User: The target is an AraC family transcriptional regulator from Alphaproteobacteria.

Target sequence: MIEFGSGRATTIKLAEHRVFSDSFKPLYNQGMGLVEEAAEYLDGEGRAEAKLLSQAGATLYAAESMRLTTRLMQLASWLLLQRAANAGEMTREQVAAEKSKVRLDTHSPQDQALGWAELPAAFRDLVVRSLRLQDLVRRMDEEIYGSLAPDADDAEGLNTNPVFDQITLLKTAFGHR

Starting binder: PTILELARVLRELGDALEEYIDNGDDDEEAQRDFEKKFRRAVEVFRTLPPGKKSSEIFAFFIYRFLLFFFFF

Structure prediction before any mutation:
């Protein structure tokens, strides 16, 4: 019954758990899991593998690892803000104001950069997954808060039908974008 | 600290790192700003109650950067 392992089953916690698990929680868990995996890689195998790179590969690795880290910080900030909104800790307006400051448009040249193919496969995978996560977060943000235009009227509120449709899209996009 | 403050600290740290990357090693002000934001992140982390998910997330970023900065 409880999908996320919340250890406390208060009435407020149970209501928030259901809302959280239906539309937001998979994205939150994916993002926090990616943060953990990236941290473990960069501190562990990534150090050893980076020592094996050519000068061009090592330069690209250093640049991409810094970009990956900043990207993940922005994404974690967004995920925390949305979690606070879901928990009722912030009004919709407060969340929208803070989220407008979060960068969701960072880039990686990937295979356009000299040395990309030399980078460890695990590292390239982390970069690709972080960009995919950024796209998913950007789309959820747009669906929930990105517009007060006519489309926003159709996507009113968190965990409404538009958020439900977004979850379906996210499941499809994991394999096809 | 509130979840809002945690989110701000992470965003500001990320912004400062990006500016440091974009401006290169010769920009002492960008480096100082990043160090200031990192110091603030550490102070906020120390006030977090143990066992909360938000504390665990913050810990990953803080300890990741401590290792990254001290050894590079």
């Amino acid at each position: 019954m409880i999908e996320f392992g919340s250890g406390r089953a208060t009435t407020i916690k149970l209501a928030e758990h259901r809302v959280f698990s239906d539309s937001f929680k998979p994205l939150y868990n994916q993002g926090m899991g990616l943060v953990e995996e990236a941290a473990e890689y960069l501190d562990g195998e990534g150090r050893a593998e980076a020592k094996l790179l050519s000068q061009a590969g090592a330069t690209l690795y250093a640049a991409e690892s810094m970009r990956l880290t900043t990207r993940l910080m922005q994404l974690a900030s967004w995920l925390l803000l949305q979690r606070a909104a879901n928990a009722g800790e912030m009004t919709r307006e407060q969340v929208a104001a803070e989220k407008s400051k979060v960068r969701l448009d960072t880039h990686s040249p990937q295979d356009q950069a000299l040395g990309w193919a030399e980078l460890p496969a695990a590292f390239r995978d982390l970069v690709v997954r972080s960009l995919r996560l950024q796209d998913l977060v950007r789309r959820m943000d747009e669906e929930i808060y990105g517009s007060l235009a006519p489309d926003a009227d159709d996507a009113e509120g968190l965990n409404t039908n538009p958020v439900f449709d977004q979850i379906t899209l996210l499941k499809t996009a994991f394999g096809h974008r | 600290p509130t979840i809002l403050e945690l989110a701000r600290v992470l965003r500001e740290l990320g912004d400062a790192l990006e500016e440091y990357i974009d401006n290169g090693d010769d920009d002492e002000e960008a480096q100082r700003d990043f160090e200031k934001k990192f110091r603030r992140a550490v102070e906020v982390f120390r006030t977090l109650p143990p066992g909360k998910k938000s504390s665990e997330i913050f810990a990953f970023f803080i300890y990741r950067f401590l290792l990254f900065f001290f050894f590079f």

Reply: All structures and binding effects here come from computation rather than measurement.

User: How is the interaction altered by giving the binder glutamine in place of Glu18, glutamate in place of Asp22, isoleucine in place of Phe60 and asparagine in place of Phe68?

Reply: The predicted interaction is enhanced, making this mutant the baseline. Position 18 trades a salt bridge with target Arg103 for packing against target Thr70 and Arg103 and a hydrogen bond to Gln74. Asn68 hydrogen-bonds to target Arg47, whereas phenylalanine lay against Met66. Ile60 adds target Val35, and Glu22 grazes target Arg103. The amides may suit these polar surroundings, though no mutation is isolated.

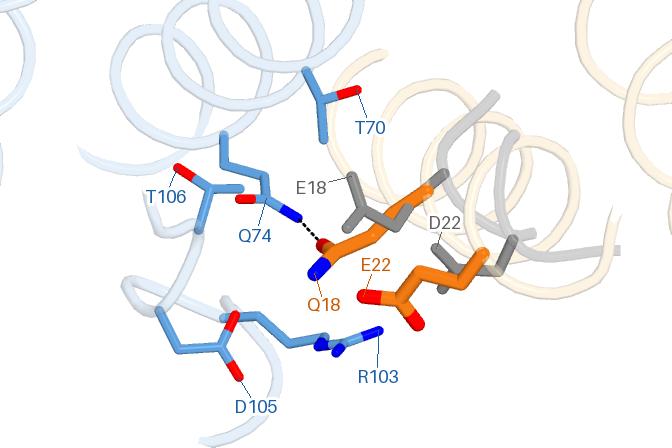
Gln18 and Glu22 near target Thr70, Gln74 and Arg103, with old side chains gray, new ones orange and target residues blue. Only one of the repeated predictions is pictured each time, with dashes for its possible hydrogen bonds; the description keeps to bonds found in a majority of the models.

User: Which direction does binding move with tyrosine in place of Leu10, isoleucine in place of Phe61 and tyrosine in place of Arg64?

Reply: Sharply downward, as modelled. The binder shifts, and although Tyr10 reaches target Leu80, position 61 exchanges target Val35, Leu72, Met73 and Ala76 for Ala39. Arg64's salt bridge to target Asp43 also disappears.

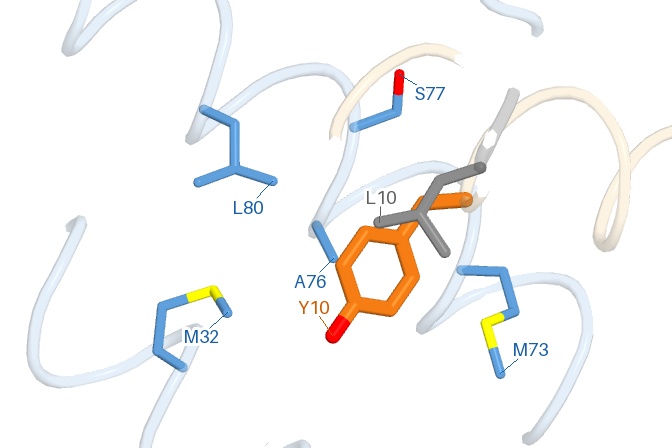
Tyrosine in place of Leu10, with target Met73, Ala76, Ser77 and Leu80.

User: How do methionine in place of Ile21, tyrosine in place of Phe61 and isoleucine in place of Leu66 change affinity?

Reply: They lower predicted affinity. Met21 keeps target Met66, but the pose moves, Ile66 loses target Met73, and Tyr61 leaves phenylalanine's hydrophobic patch for target Ala39. That patch may accommodate a hydroxyl poorly.

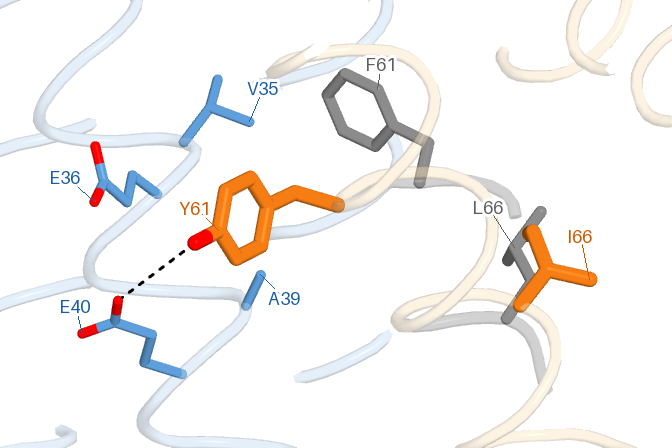
Tyr61 and Ile66 with target Val35, Glu36, Ala39 and Glu40, the old binder overlaid on the new pose.

User: Would skipping glutamine in place of Arg11, isoleucine in place of Leu13, aspartate in place of Glu19 and phenylalanine in place of Glu56 mean missing a better binder?

Reply: No, predicted binding declines steeply. Gln11 and Phe56 remove like-charge pairings with target Lys101 and Glu36, while Ile13 and Asp19 keep their partners. Elsewhere, binder Lys53 loses its salt bridge to target Glu36, but the contacts leave so large a decline unexplained.

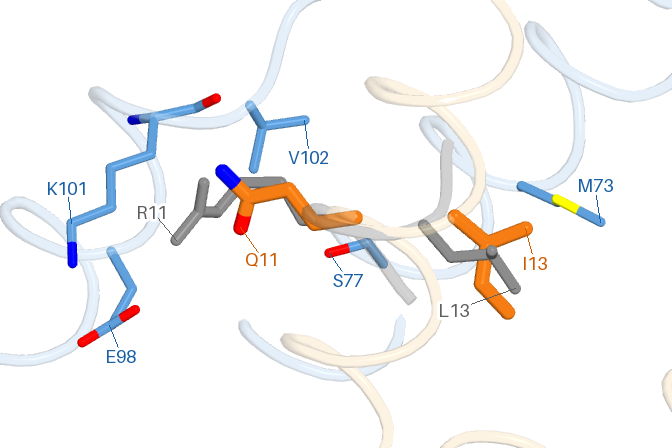
Gln11 and Ile13 with target Met73, Lys101 and Val102.

User: State how glutamine in place of Ile3, tyrosine in place of Leu6, alanine in place of Arg8 and aspartate in place of Arg64 alter the interaction.

Reply: The computed interaction is greatly diminished. Salt bridges to target Glu98 and Asp43 vanish, and Asp64 puts a negative charge beside the latter, probably repelling it. Gln3 trades packing against target Leu80 for a hydrogen bond to Arg83.

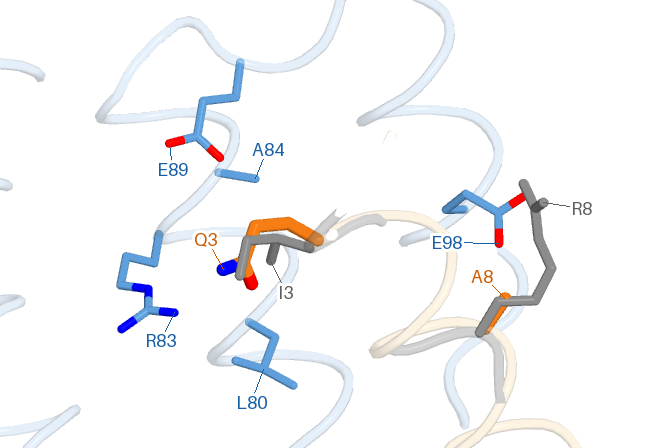
Gln3 and Ala8 with target Arg83, Ala84 and Glu98, the old binder overlaid on the new pose.

User: Which way does binding move with arginine in place of Ala7, glutamine in place of Glu19 and glycine in place of Phe72?

Reply: Far downward in the prediction, which yields no reliable pose. In the baseline, Ala7 nestles against target Ser77 and Leu81, where arginine may not fit. Neutral Gln19 also cannot keep the salt bridge to target Arg103.

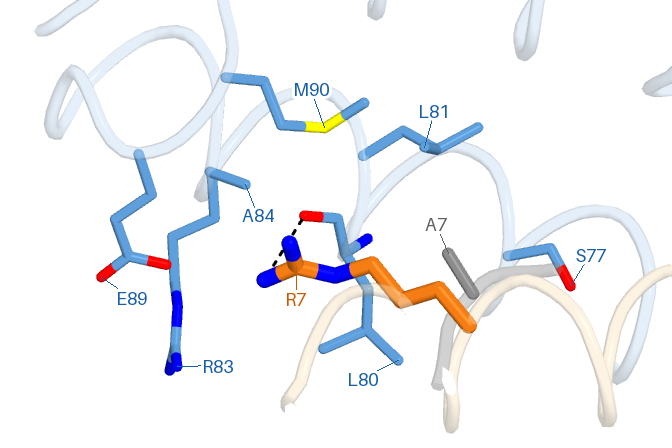
Arginine in place of Ala7, with target Ser77, Leu80 and Leu81.

User: How does affinity change with glutamine in place of Arg11, tyrosine in place of Leu13, leucine in place of Phe61 and tyrosine in place of Phe65?

Reply: It is expected to fall greatly, and the binder cannot be placed with confidence. Baseline Phe65 contacts target Ala38, Ala39, Leu42 and Thr69, so changing it along with Phe61 may disrupt the hydrophobic center of the interface.

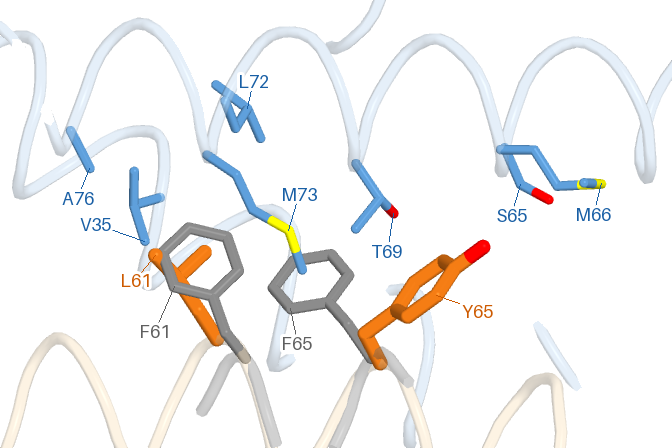
Tyr65 and Leu61 with target Val35, Thr69, Leu72 and Met73.

User: Would I miss a better binder by omitting aspartate in place of Arg8, leucine in place of Ile21 and asparagine in place of Arg64?

Reply: No, modelled binding is much weaker. In a shifted pose, Leu21 adds target Arg67 and Asn64 hydrogen-bonds to target Ser65. These gains apparently cannot offset losing both arginines' salt bridges and placing Asp8 near the target's like-charged Glu98.

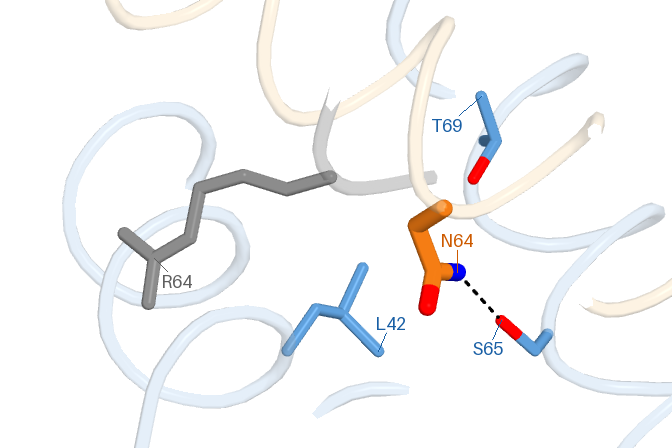
Asn64 with target Leu42, Ser65 and Thr69, the old binder overlaid on the new pose.

User: What happens to the interaction with proline in place of Leu4, proline in place of Leu17, arginine in place of Glu22 and glutamine in place of Ile57?

Reply: It is predicted to weaken severely, leaving no trustworthy pose. Baseline Leu4 rests on target Met90 and Glu98, Leu17 on target Thr69 and Met73, and Ile57 on target Met32 and Val35. Besides endangering that packing, the prolines probably distort the binder's first helix.

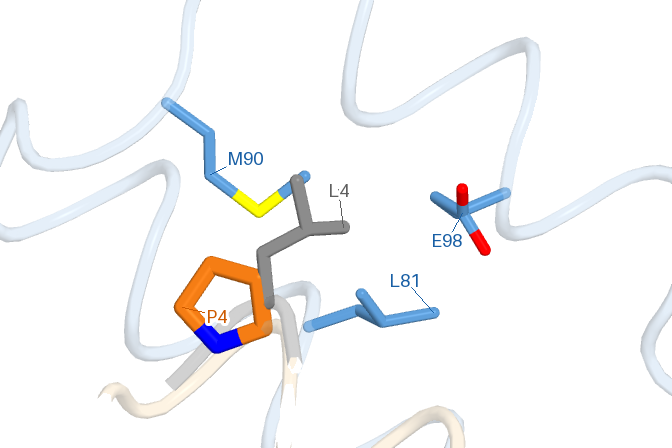
Proline in place of Leu4, with target Leu81, Met90 and Glu98.

User: Where does binding go with glycine in place of Ile3, aspartate in place of Ala7, glutamine in place of Arg8 and tyrosine in place of Leu66?

Reply: Steeply downward, as computed, with the placement uncertain. Glycine has no side chain to cover target Leu80 and Ala84, Asp7 may bury a charge, and Gln8 cannot form a salt bridge with target Glu98.

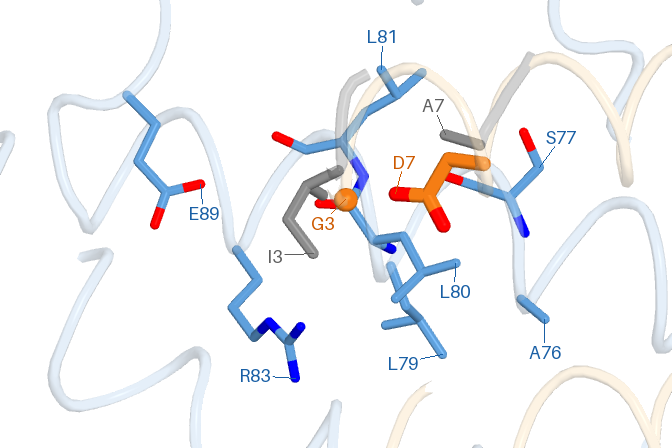
Asp7 and Gly3 with target Ser77, Leu80 and Leu81, the mutant overlaid on the earlier pose.

User: How do aspartate in place of Glu19, aspartate in place of Tyr63 and methionine in place of Phe69 change affinity?

Reply: They raise predicted affinity, and this mutant becomes the baseline. Asp19 keeps the salt bridge to target Arg103, against which binder Asp15 now packs. Flexible Met69 retains target Ser65 and Met66 but releases Thr69, while position 63 has no lasting contact before or after. The contacts do not clearly explain the gain.

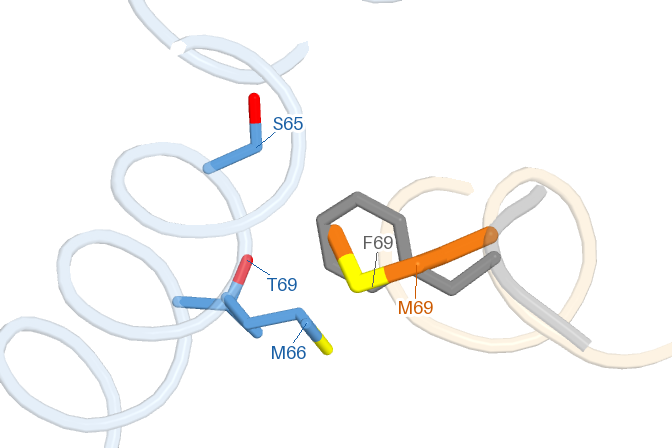
Methionine in place of Phe69, with target Ser65, Met66 and Thr69.

User: Would skipping isoleucine in place of Val9, asparagine in place of Arg64 and tyrosine in place of Leu67 cost me a better binder?

Reply: No, computed binding drops sharply. Asn64 meets target Leu42, Ser65 and Thr69 but gives up the Asp43 salt bridge. Positions 9 and 67 have no persistent target contact either way, so losing Arg64 is the likeliest cause.

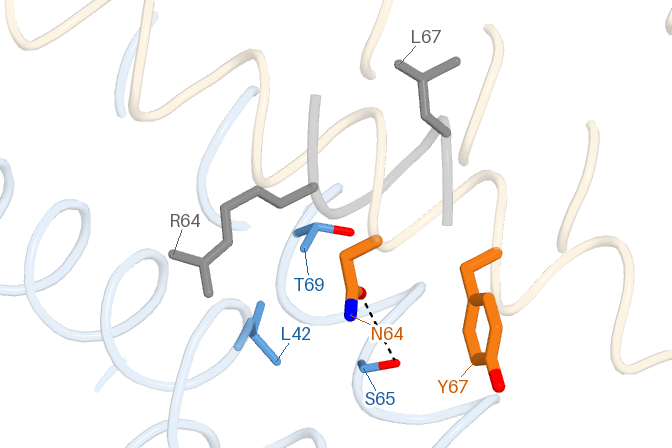
Asn64 and Tyr67 with target Leu42, Ser65 and Thr69, the old binder overlaid on the new pose.

User: State how phenylalanine in place of Ile3, histidine in place of Leu17 and alanine in place of Ile21 alter the interaction.

Reply: The modelled interaction is greatly diminished. Phe3 leaves target Leu80 and reaches Arg83, Ala87 and Glu89. His17 hydrogen-bonds to target Thr70 but sets a polar ring against Met66 and Met73, while Ala21 offers less bulk. Those target methionines may prefer larger aliphatic partners.

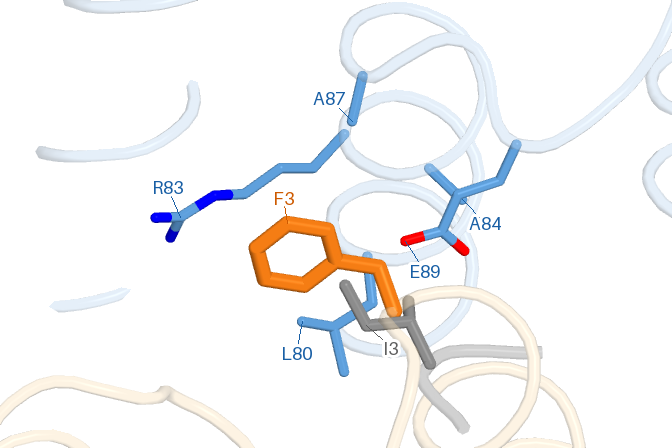
Phenylalanine in place of Ile3, with target Leu80, Arg83, Ala84 and Glu89.

User: Which direction does binding take with isoleucine in place of Leu4, isoleucine in place of Ala7, tyrosine in place of Lys53 and tyrosine in place of Arg64?

Reply: Far downward, by prediction. The tyrosines find target Leu80 and Leu42 but sacrifice salt bridges to Glu36 and Asp43. Ile4 loses target Glu98, and bulkier Ile7 moves its packing from target Ser77 to Leu80.

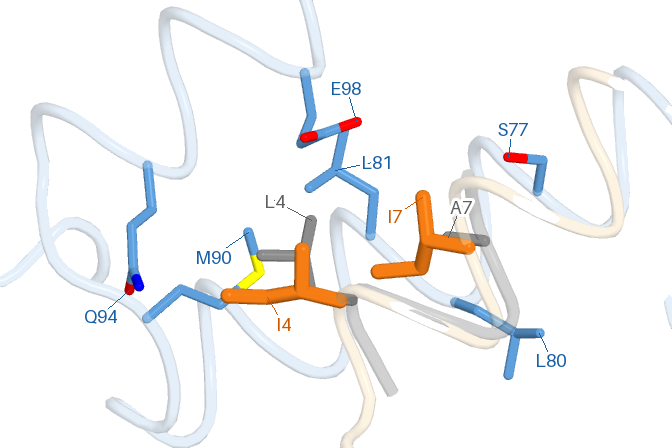
Ile7 and Ile4 with target Ser77, Leu80, Leu81 and Met90.

User: How does affinity respond to phenylalanine in place of Leu10, serine in place of Arg64 and phenylalanine in place of Leu66?

Reply: Expected affinity is much lower. The binder repositions, with Phe10 extending from target Met73 to Ala76, Ser77 and Leu80. However, Phe66 loses target Met73, and short, neutral Ser64 only brushes target Leu42 and Asp43.

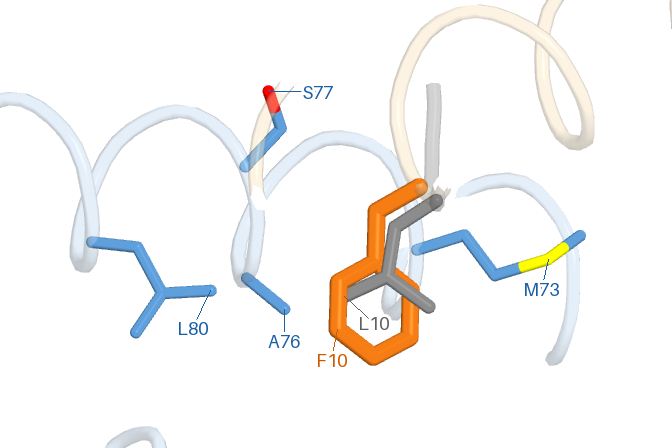
Phenylalanine in place of Leu10, with target Met73, Ala76, Ser77 and Leu80.

User: Would omitting phenylalanine in place of Ile3, histidine in place of Phe61, asparagine in place of Arg64 and phenylalanine in place of Asn68 overlook a better binder?

Reply: No, predicted binding is far weaker. His61 leaves the hydrophobic patch for target Ala39 and Glu40. Asn64 and Phe68 forfeit the salt bridge and hydrogen bonds around target Asp43 and Arg47, so both nonpolar and polar anchoring seem to suffer.

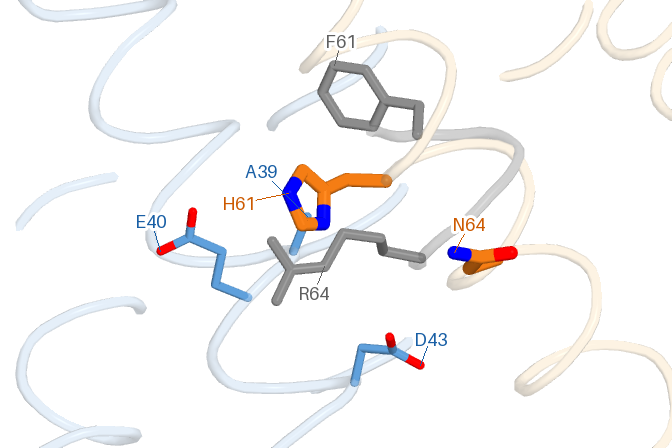
His61 and Asn64 with target Ala39, Glu40 and Asp43, the old binder overlaid on the new pose.

User: How is the interaction altered by glutamate in place of Ile3, isoleucine in place of Val9, alanine in place of Leu13 and alanine in place of Gly14?

Reply: The computed interaction is diminished. Glu3 gains a salt bridge to target Arg83 but abandons Leu80 and Ala84 and approaches negatively charged Glu89. Ala14 now contacts target Met73, while Ala13 nearly loses it. Reduced hydrophobic packing may outweigh the gains.

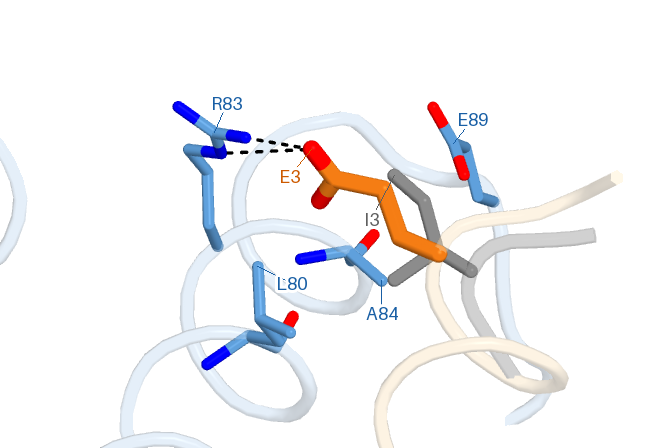
Glutamate in place of Ile3, with target Leu80, Arg83, Ala84 and Glu89.

User: Which design is best overall?

Reply: The mutant carrying Gln18, Asp19, Glu22, Ile60, Asp63, Asn68 and Met69. It is predicted to bind far better than the start, with a confidently modelled interface.

Final binder: PTILELARVLRELGDALQDYIENGDDDEEAQRDFEKKFRRAVEVFRTLPPGKKSSEIFAIFIDRFLLNMFFF

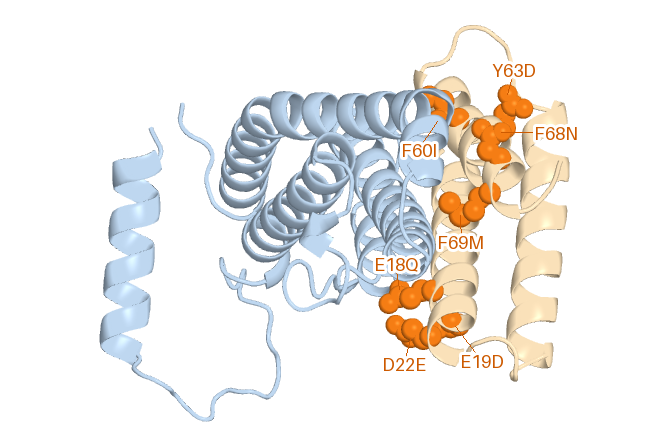
The final complex, with the target pale blue, the binder pale orange and side chains changed from the start as orange spheres.

User: What does this target want from a binder?

Reply: The predictions favor hydrophobic packing bordered by complementary charges, though the mutations come in groups, so individual preferences are inferred. Binder Phe61 and Phe65 cover the target surface around Val35, Leu42 and Leu72. Aliphatic binder residues at 3, 4, 10, 13, 17, 21 and 66 extend the packing, with small Ala7 against target Ser77 and Leu81.

Around that core, they favor positive binder residues at 8 and 11 for target Glu98, at 53 for target Glu36 and especially at 64 for target Asp43. Acidic binder residues at 15 and 19 meet target Arg103, and amides at 18 and 68 supply hydrogen bonds. They disfavor replacing Phe61 or Arg64, enlarging Ala7, putting prolines in the first helix and pointing acidic side chains at the target's own.